Student: A lone tryptophan sits beside a patch of phenylalanines on the cold shock-like protein CspD, the target of this antibody Fv.

Target: MDIGIVKWFNNVKGFGFITSDVCEGDIFAHFSEIQAEGYRSLKVGQKVQFELVQGERGASASNITPISEKTL

Starting design: VH: EVQLVQSGAEVKKPGASVKVSCKASGYNIINYDAHWVRQAPGQGLEWIGGIILILDDIVYRRKFQGRVTMTADTSTSTVYMELSSLRSEDTAVYYCARLFSSPDGGVWGQGTLVTVSS VL: DVQVTQSPSSLSASVGDRVTITCRSSQSTDSPENKSYISWYLHKPGKAPQLLIYEASIRASGVPDRFSGSGSGTDFTLTISSLQPEDFATYYCMQETRDSYTFGQGTKVEIK

Structure prediction before any mutation:
């Protein structure tokens, strides 16, 4: 599990990107990978835990878990 | 720097087709949306449709369904819009743009004037 | 179909004036897919549109502090706190949904 920062996330389209020290490029984040009940969304600058996956279209994140400000 | 550079002005007759290109530089087009918006003389902005390549998602405004085809060539970082069965009311400046909300949004091409006249 | 209506259609103002433009959408923001995805654009003849505000209230990069956006639900506002000579233009709001983009009809801001 790695830690990243949400670069941006478009909640209407359901995707965005994460940056992390474990990867040189932007890491694709899809809403279906967000580990939460109810509305699955992320905010710019939000810290997340994730698994880095290399795919045909580049790096992506799986099992994305938001890290709340109070838990840090 | 991020840029969208469009092909040059076109003059077409009614019933013809036009294909406008939009070459992207400074970013990977797979990761972003590409949309087409037009403005006819004296009119407001009108969204035509768009592609979100990373999602394999193409959506056309209903008004243009059946007359418009949008494609992309990732090897040349170029997106295309083809509009067929042209009418005089299709005379407009056509823009390509990144439209969806993000810190990197709001990038537009310079526009391509398409004139449809007999 | 989503409908987006701006008010006013045009206005006359002087440099230094506070200008307020409103945007009303036919789609509620009760759904996560439609919540607060309103952008504001500035458009001058012969130029590409310029993004001012996205997500209702966030200024785009390089946009001066005099531009601010607010609102929720179906009602949104663009405010220019002190109008400058370069701000005379037509302004558009745009609503983004999952599968559509809808521009308002525009608000022309003219010099008094």
């Amino acid at each position: 599990m790695d830690i990243g920062i949400v670069k941006w996330f478009n909640n209407v389209k359901g995707f965005g990107f994460i940056t992390s020290d474990v990867c040189e490029g932007d890491i694709f984040a899809h809403f279906s990978e967000i580990q939460a009940e109810g509305y699955r969304s992320l905010k710019v600058g939000q810290k997340v835990q994730f698994e880095l996956v290399q795919g045909e279209r580049g790096a992506s994140a799986s099992n994305i878990t938001p890290i709340s400000e109070k838990t840090l | 720097e991020v840029q969208l550079v469009q092909s040059g002005a076109e003059v077409k007759k009614p019933g013809a087709s036009v294909k406008v290109s939009c070459k992207a530089s400074g970013y990977n087009i797979i990761n972003y949306d590409a949309h087409w918006v037009r403005q006819a003389p004296g009119q407001g902005l009108e969204w035509i449709g768009g592609i979100i390549l990373i999602l394999d998602d193409i959506v056309y405004r209903r008004k243009f369904q059946g007359r418009v085809t949008m494609t992309a060539d990732t090897s040349t970082s170029t997106v295309y819009m083809e509009l067929s069965s042209l009418r005089s009311e299709d005379t407009a400046v056509y823009y390509c743009a990144r439209l969806f909300s993000s810190p990197d949004g709001g990038v537009w091409g310079q526009g391509t004037l398409v004139t449809v006249s007999s | 179909d989503v409908q987006v209506t701006q008010s006013p259609s045009s206005l006359s103002a002087s440099v230094g004036d506070r200008v307020t433009i409103t945007c009303r959408s036919s789609q509620s923001t009760d759904s996560p897919e439609n919540k607060s995805y309103i952008s504001w654009y500035l458009h001058k003849p012969g130029k590409a549109p310029q993004l001012l505000i996205y997500e209702a209230s966030i200024r785009a990069s390089g946009v001066p502090d005099r531009f601010s956006g607010s609102g929720s639900g179906t009602d949104f506002t663009l405010t220019i706190s002190s109008l400058q000579p370069e701000d005379f233009a037509t302004y558009y709001c745009m609503q983004e949904t999952r599968d559509s983009y809808t521009f308002g009809q525009g608000t022309k801001v003219e010099i008094k």

How should I read the comparisons?

Tutor: Every structure and binding outcome here is computed rather than measured. H: and L: mark the binder's heavy and light chains, each numbered sequentially, and target residues have no prefix. The baseline is the best design so far.

Student: For the first round, how do you rate H:Y32->F?

Tutor: Most likely neutral, by prediction, so the start remains the baseline. This CDR-H1 tyrosine only grazes W8, and phenylalanine makes no lasting contact. H:S101 loses a backbone hydrogen bond to N10 at little apparent cost.

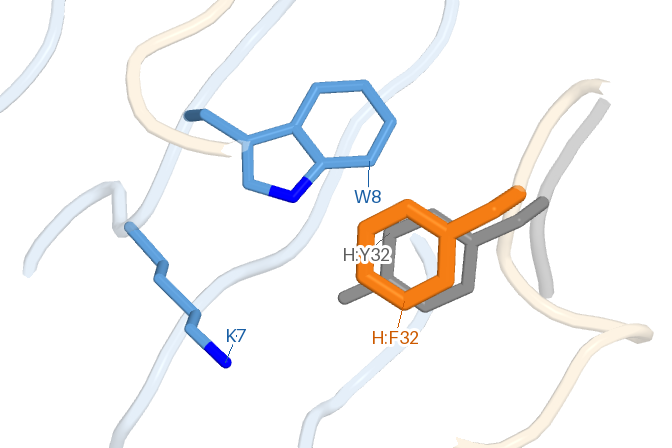
H:Y32->F near K7 and W8, with the old side chain gray, the new one orange and target residues blue. Throughout, dashed lines are the polar contacts of just the one model drawn; only those that persist from model to model count as bonds in the text.

Student: How does H:S102->N stack up against the baseline?

Tutor: Ahead in predicted binding, and it becomes the baseline. Both side chains rest against W8 from CDR-H3, and the larger asparagine may fit the ring better. Elsewhere, H:I54 reaches F17 and H:L55 reaches F28, though some contacts drop out, including H:P103 on W8.

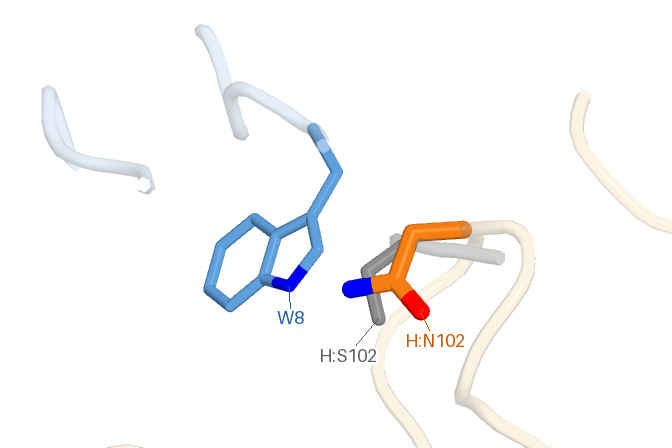
H:S102->N beside W8.

Student: Does H:N31->I + H:P103->N compromise recognition?

Tutor: Yes, predicted recognition suffers. Isoleucine in CDR-H1 meets F17 as asparagine does, while the CDR-H3 edit gives up a faint touch on W8. Losing proline's rigidity might matter, but this round cannot separate the edits.

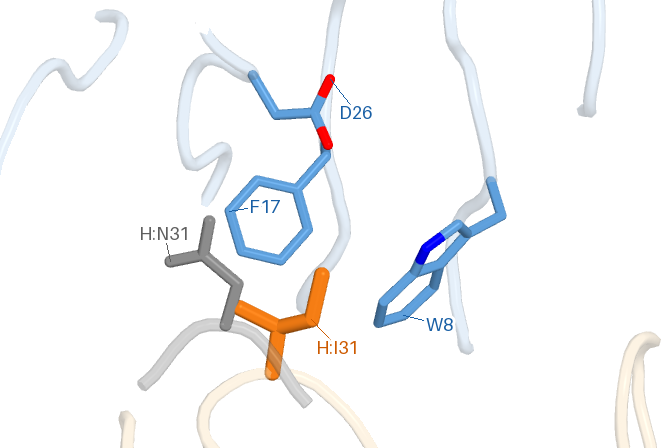
H:N31->I with W8, F17 and D26.

Student: Is H:I54->D + L:Y37->W likely to hurt the interaction?

Tutor: Yes, it is predicted to hurt badly. In the baseline, H:I54 of CDR-H2 lies against F15, F17 and F28, while L:Y37 of CDR-L1 hydrogen-bonds to N11 and touches V12. The variant cannot be placed reliably, so its contacts are unknown. A charge on the aromatic patch and crowding by tryptophan are both plausible causes.

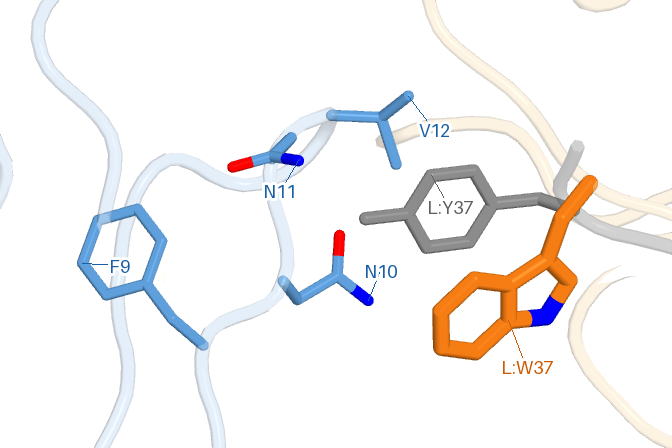
L:Y37->W laid onto the baseline's pose, near F9, N10, N11 and V12.

Student: Is the binder worse after H:L55->I + L:E33->Q?

Tutor: No, it is predicted to bind better, and both edits carry forward. The CDR-H2 isoleucine still covers F15 and F28. The CDR-L1 glutamine keeps the hydrogen bond to S41 and adds packing against K43. Either edit could be responsible.

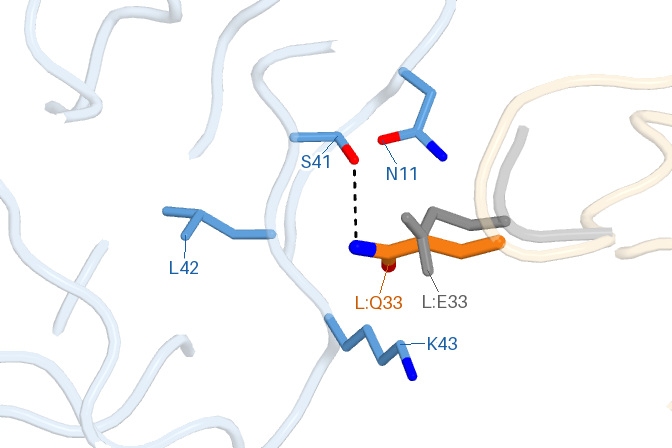
L:E33->Q with N11, S41, L42 and K43.

Student: Which way does affinity move with H:N102->S?

Tutor: Sharply downward, in the prediction. Asparagine sits against W8, and with serine no dependable pose emerges. That suggests serine is too small here, although the start also has it, and the contacts do not explain so steep a fall.

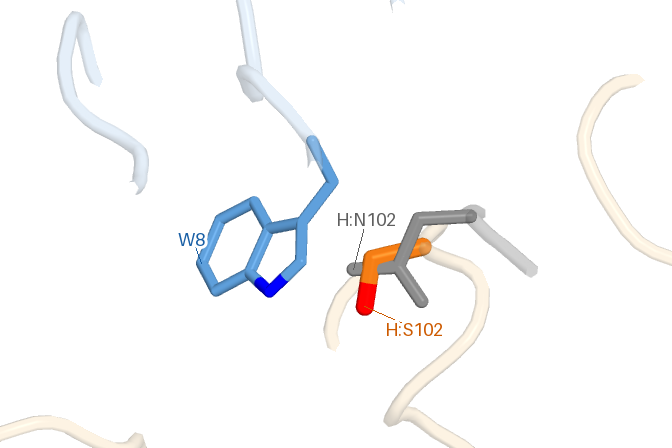
H:N102->S beside W8.

Student: How do you rate H:Y32->F + L:Y101->W?

Tutor: Harmful, the prediction says. In this baseline H:Y32 hydrogen-bonds to K7 and leans on W8, and phenylalanine holds neither. In CDR-L3, tryptophan replaces a hydrogen bond to K13 with packing. Either lost hydroxyl could matter.

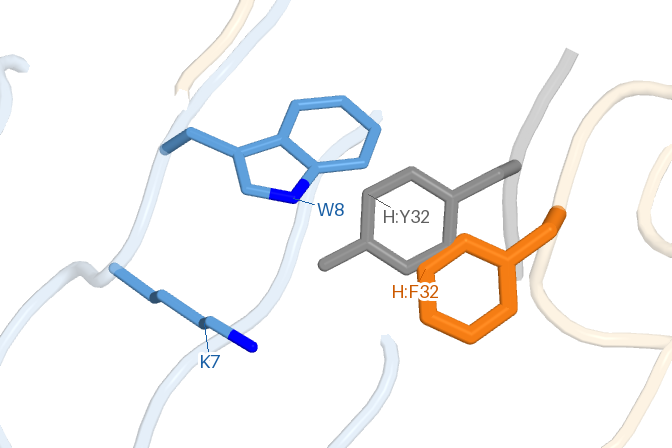
H:Y32->F near K7 and W8.

Student: How does L:T97->V compare with the baseline?

Tutor: Behind it in computed binding. This CDR-L3 residue loses its backbone hydrogen bond to K13, and neighboring L:E96 loses its salt bridge to that lysine. Valine has the same backbone, so the effect is probably indirect, perhaps through loop shape.

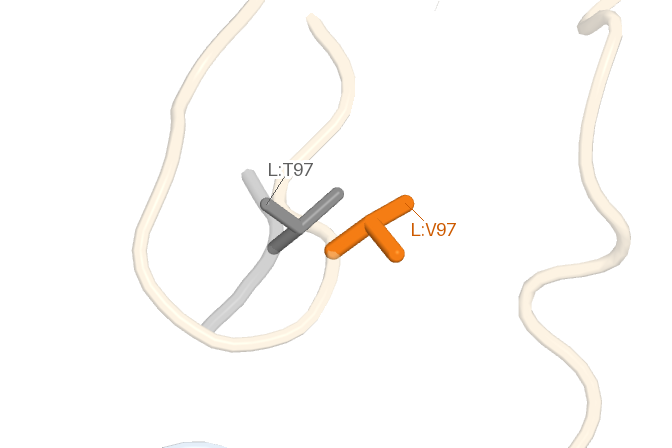
L:T97->V, with no target residue near enough to draw.

Student: Does L:P32->V compromise recognition?

Tutor: No, predicted recognition is about the same, and the baseline stands. Both residues pack against Y39 from CDR-L1 and make a backbone hydrogen bond to N11, so the proline ring seems dispensable.

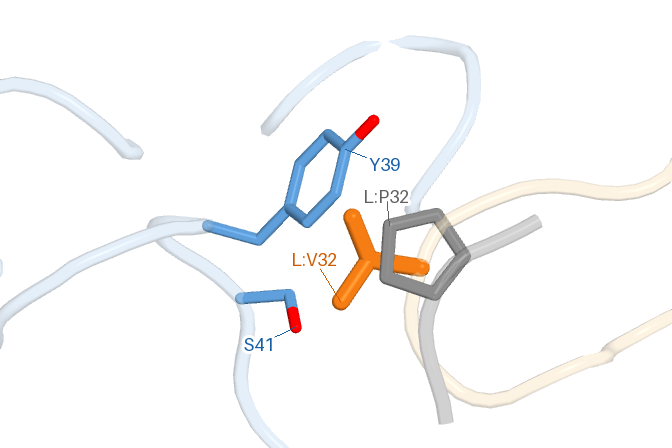
L:P32->V near Y39 and S41.

Student: Is H:F100->L likely to hurt the interaction?

Tutor: No, it is predicted to help greatly, and this becomes the baseline. Leucine in CDR-H3 touches W8, N10, K13 and F15, just as phenylalanine does. Its smaller size may let the neighbors settle: H:I54 regains F17, H:I55 reaches K13, and H:D57 forms a salt bridge with K13. Some contacts go, including the H:Y32 bond to K7.

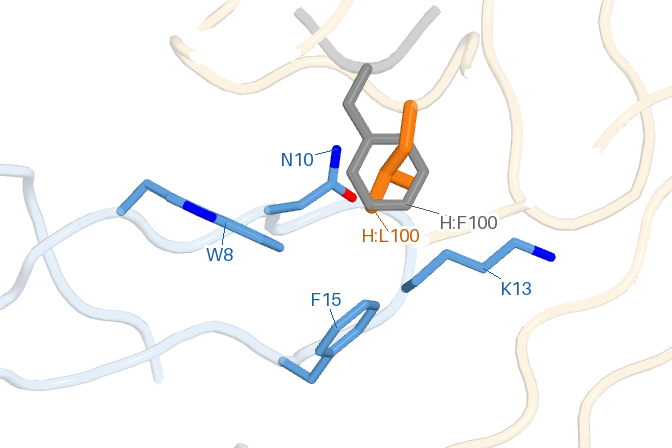
H:F100->L among W8, N10, K13 and F15.

Student: Is the binder worse after H:N31->L + H:I55->L?

Tutor: Yes, modelled binding is far worse. H:L31 still meets F17, and H:L55 keeps F15 and F28 but loses K13. H:I54 also comes off F15 and F17. Disturbed packing on the aromatic patch is a likely cause, though neither edit can be singled out.

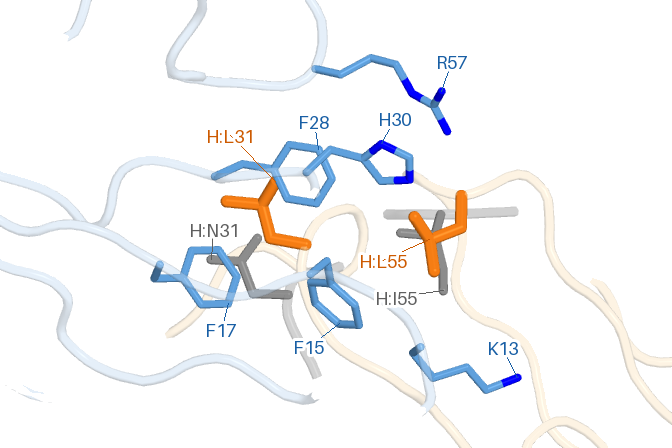
H:N31->L + H:I55->L with K13, F15, F17 and F28.

Student: Where does affinity go with H:I52->E?

Tutor: Far downward, by prediction. This CDR-H2 isoleucine touches K13 and F15. Glutamate gains a salt bridge to K13 but leaves F15, and H:Y32 loses W8. The new ion pair apparently cannot repay the lost nonpolar contact and the cost of partly burying a charge.

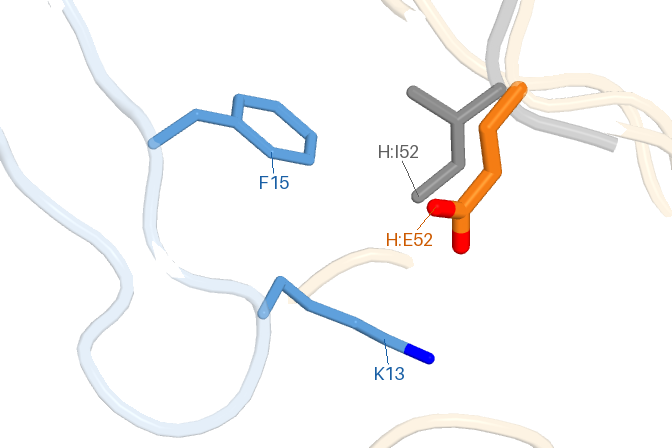
H:I52->E beside K13 and F15.

Student: How do you rate H:I55->R + L:P32->Q?

Tutor: Very harmful, as modelled. Arginine keeps F15 and F28, reaches H30 and bonds to the K13 backbone, while glutamine stays on Y39. However, H:I54 loses F15 and the H:D57 salt bridge breaks. A long cation beside K13 may be the trouble, but the glutamine could contribute.

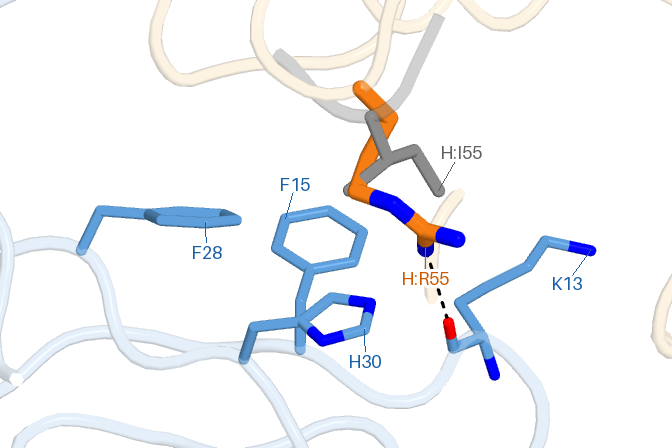
H:I55->R with the target's K13, F15, F28 and H30.

Student: How does H:I52->L stack up?

Tutor: Behind the baseline in predicted binding. Leucine holds F15 but loses K13. The two side chains are isomers, so the position of the branch seems to matter as well as nonpolar character.

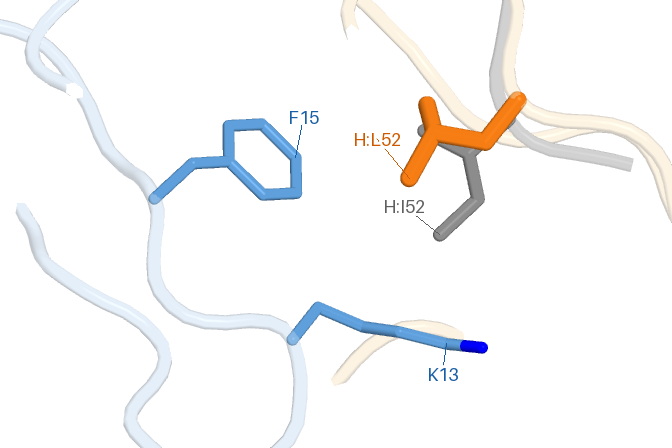
H:I52->L beside K13 and F15.

Student: Does H:N102->M + L:Y37->L compromise recognition?

Tutor: No, computed recognition is roughly unchanged, and the baseline stays. Methionine keeps the W8 contact, while leucine keeps V12 but gives up N11. The salt bridge from H:D104 to K7 goes, and H:P103 picks up V44. Gains and losses may cancel, so neither edit is necessarily neutral alone.

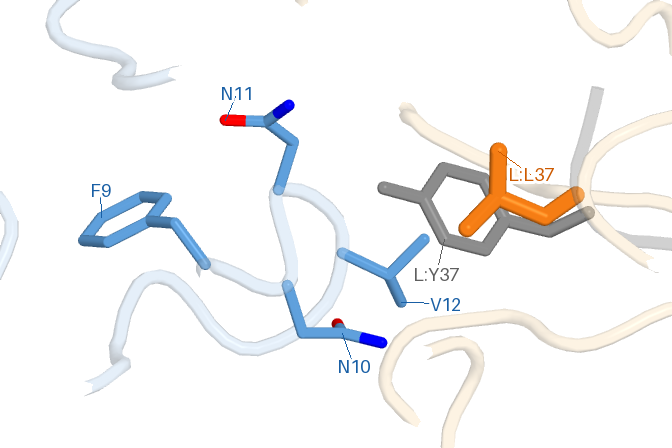
L:Y37->L near F9, N10, N11 and V12.

Student: Is H:N31->I alone likely to hurt?

Tutor: Yes, it is expected to weaken binding. Isoleucine still touches F17, but H:I54 loses that ring. Extra hydrophobicity here seems to add little and may displace a useful neighbor.

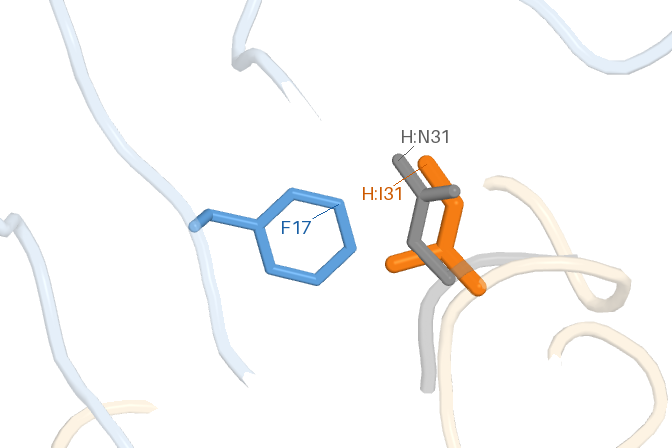
H:N31->I beside F17.

Student: Is the binder worse after L:R98->F?

Tutor: No, predicted binding is about level, and the edit is not kept. This CDR-L3 position bonds to K13 through its backbone in both designs, which may be why such different side chains serve. H:I54 loses F17 here too, so that loss alone cannot explain the previous round.

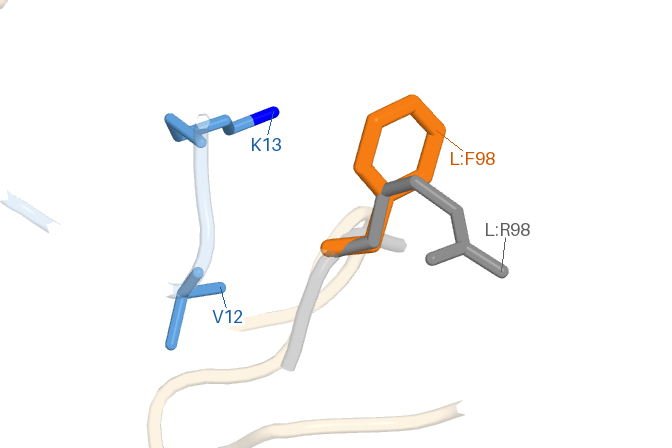
L:R98->F near V12 and K13.

Student: Which way does affinity move with L:P32->V on the present baseline?

Tutor: Predicted affinity stays about where it is, and proline remains. Valine again takes its place against Y39, and H:I54 slips off F17 without an evident penalty.

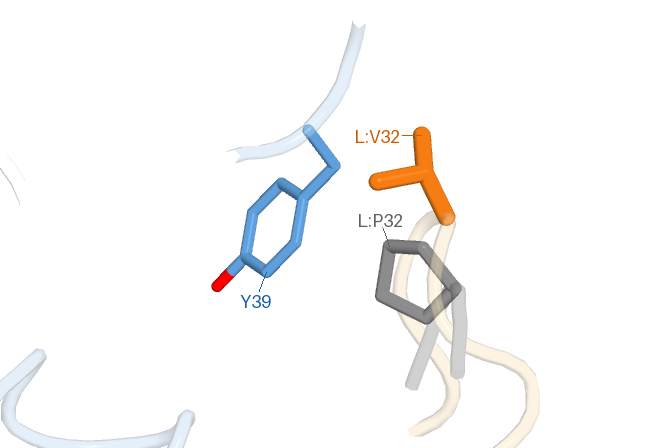
L:P32->V beside Y39.

Student: Which design comes out best overall?

Tutor: The one carrying H:L55->I + H:F100->L + H:S102->N + L:E33->Q. It is predicted to bind far better than the start, with a confidently modelled interface.

Its sequence: VH: EVQLVQSGAEVKKPGASVKVSCKASGYNIINYDAHWVRQAPGQGLEWIGGIILIIDDIVYRRKFQGRVTMTADTSTSTVYMELSSLRSEDTAVYYCARLLSNPDGGVWGQGTLVTVSS VL: DVQVTQSPSSLSASVGDRVTITCRSSQSTDSPQNKSYISWYLHKPGKAPQLLIYEASIRASGVPDRFSGSGSGTDFTLTISSLQPEDFATYYCMQETRDSYTFGQGTKVEIK

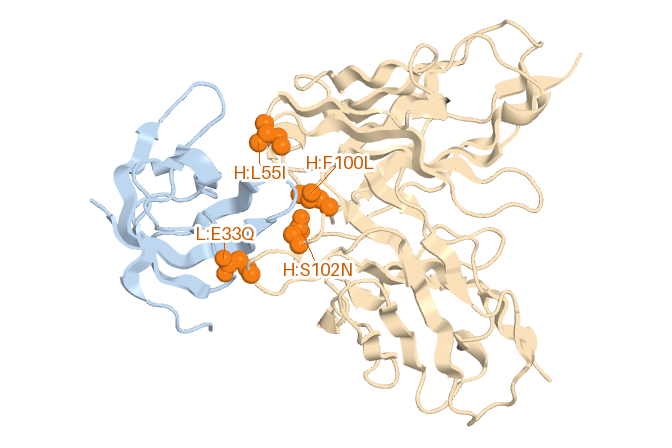
The whole final complex, with the target pale blue, the binder pale orange and side chains that differ from the start as orange spheres.

Student: What does this target want from a binder?

Tutor: The predictions favor branched aliphatic side chains over its aromatic strands. Isoleucines at H:52, H:54 and H:55 together cover F15, F17, F28 and the side of K13, and leucine outdoes phenylalanine at H:100, between W8 and F15. Against W8, H:102 does better with asparagine than serine, and methionine is tolerated in a paired edit. Against F17, H:31 prefers asparagine to isoleucine.

Polar contacts surround that core in the best model. H:D56, H:D57 and H:D104 pair with R57, K13 and K7, respectively, though no round edits them, and L:Y37 and L:E96 hydrogen-bond to N11 and N10. There is room for valine at L:32 and phenylalanine at L:98, while L:97 favors threonine over valine.

The predictions argue against charge at H:52 and, from paired edits only, at H:54 and H:55. They also discourage treating leucine and isoleucine as interchangeable, since shape appears to matter on this patch as well as hydrophobicity.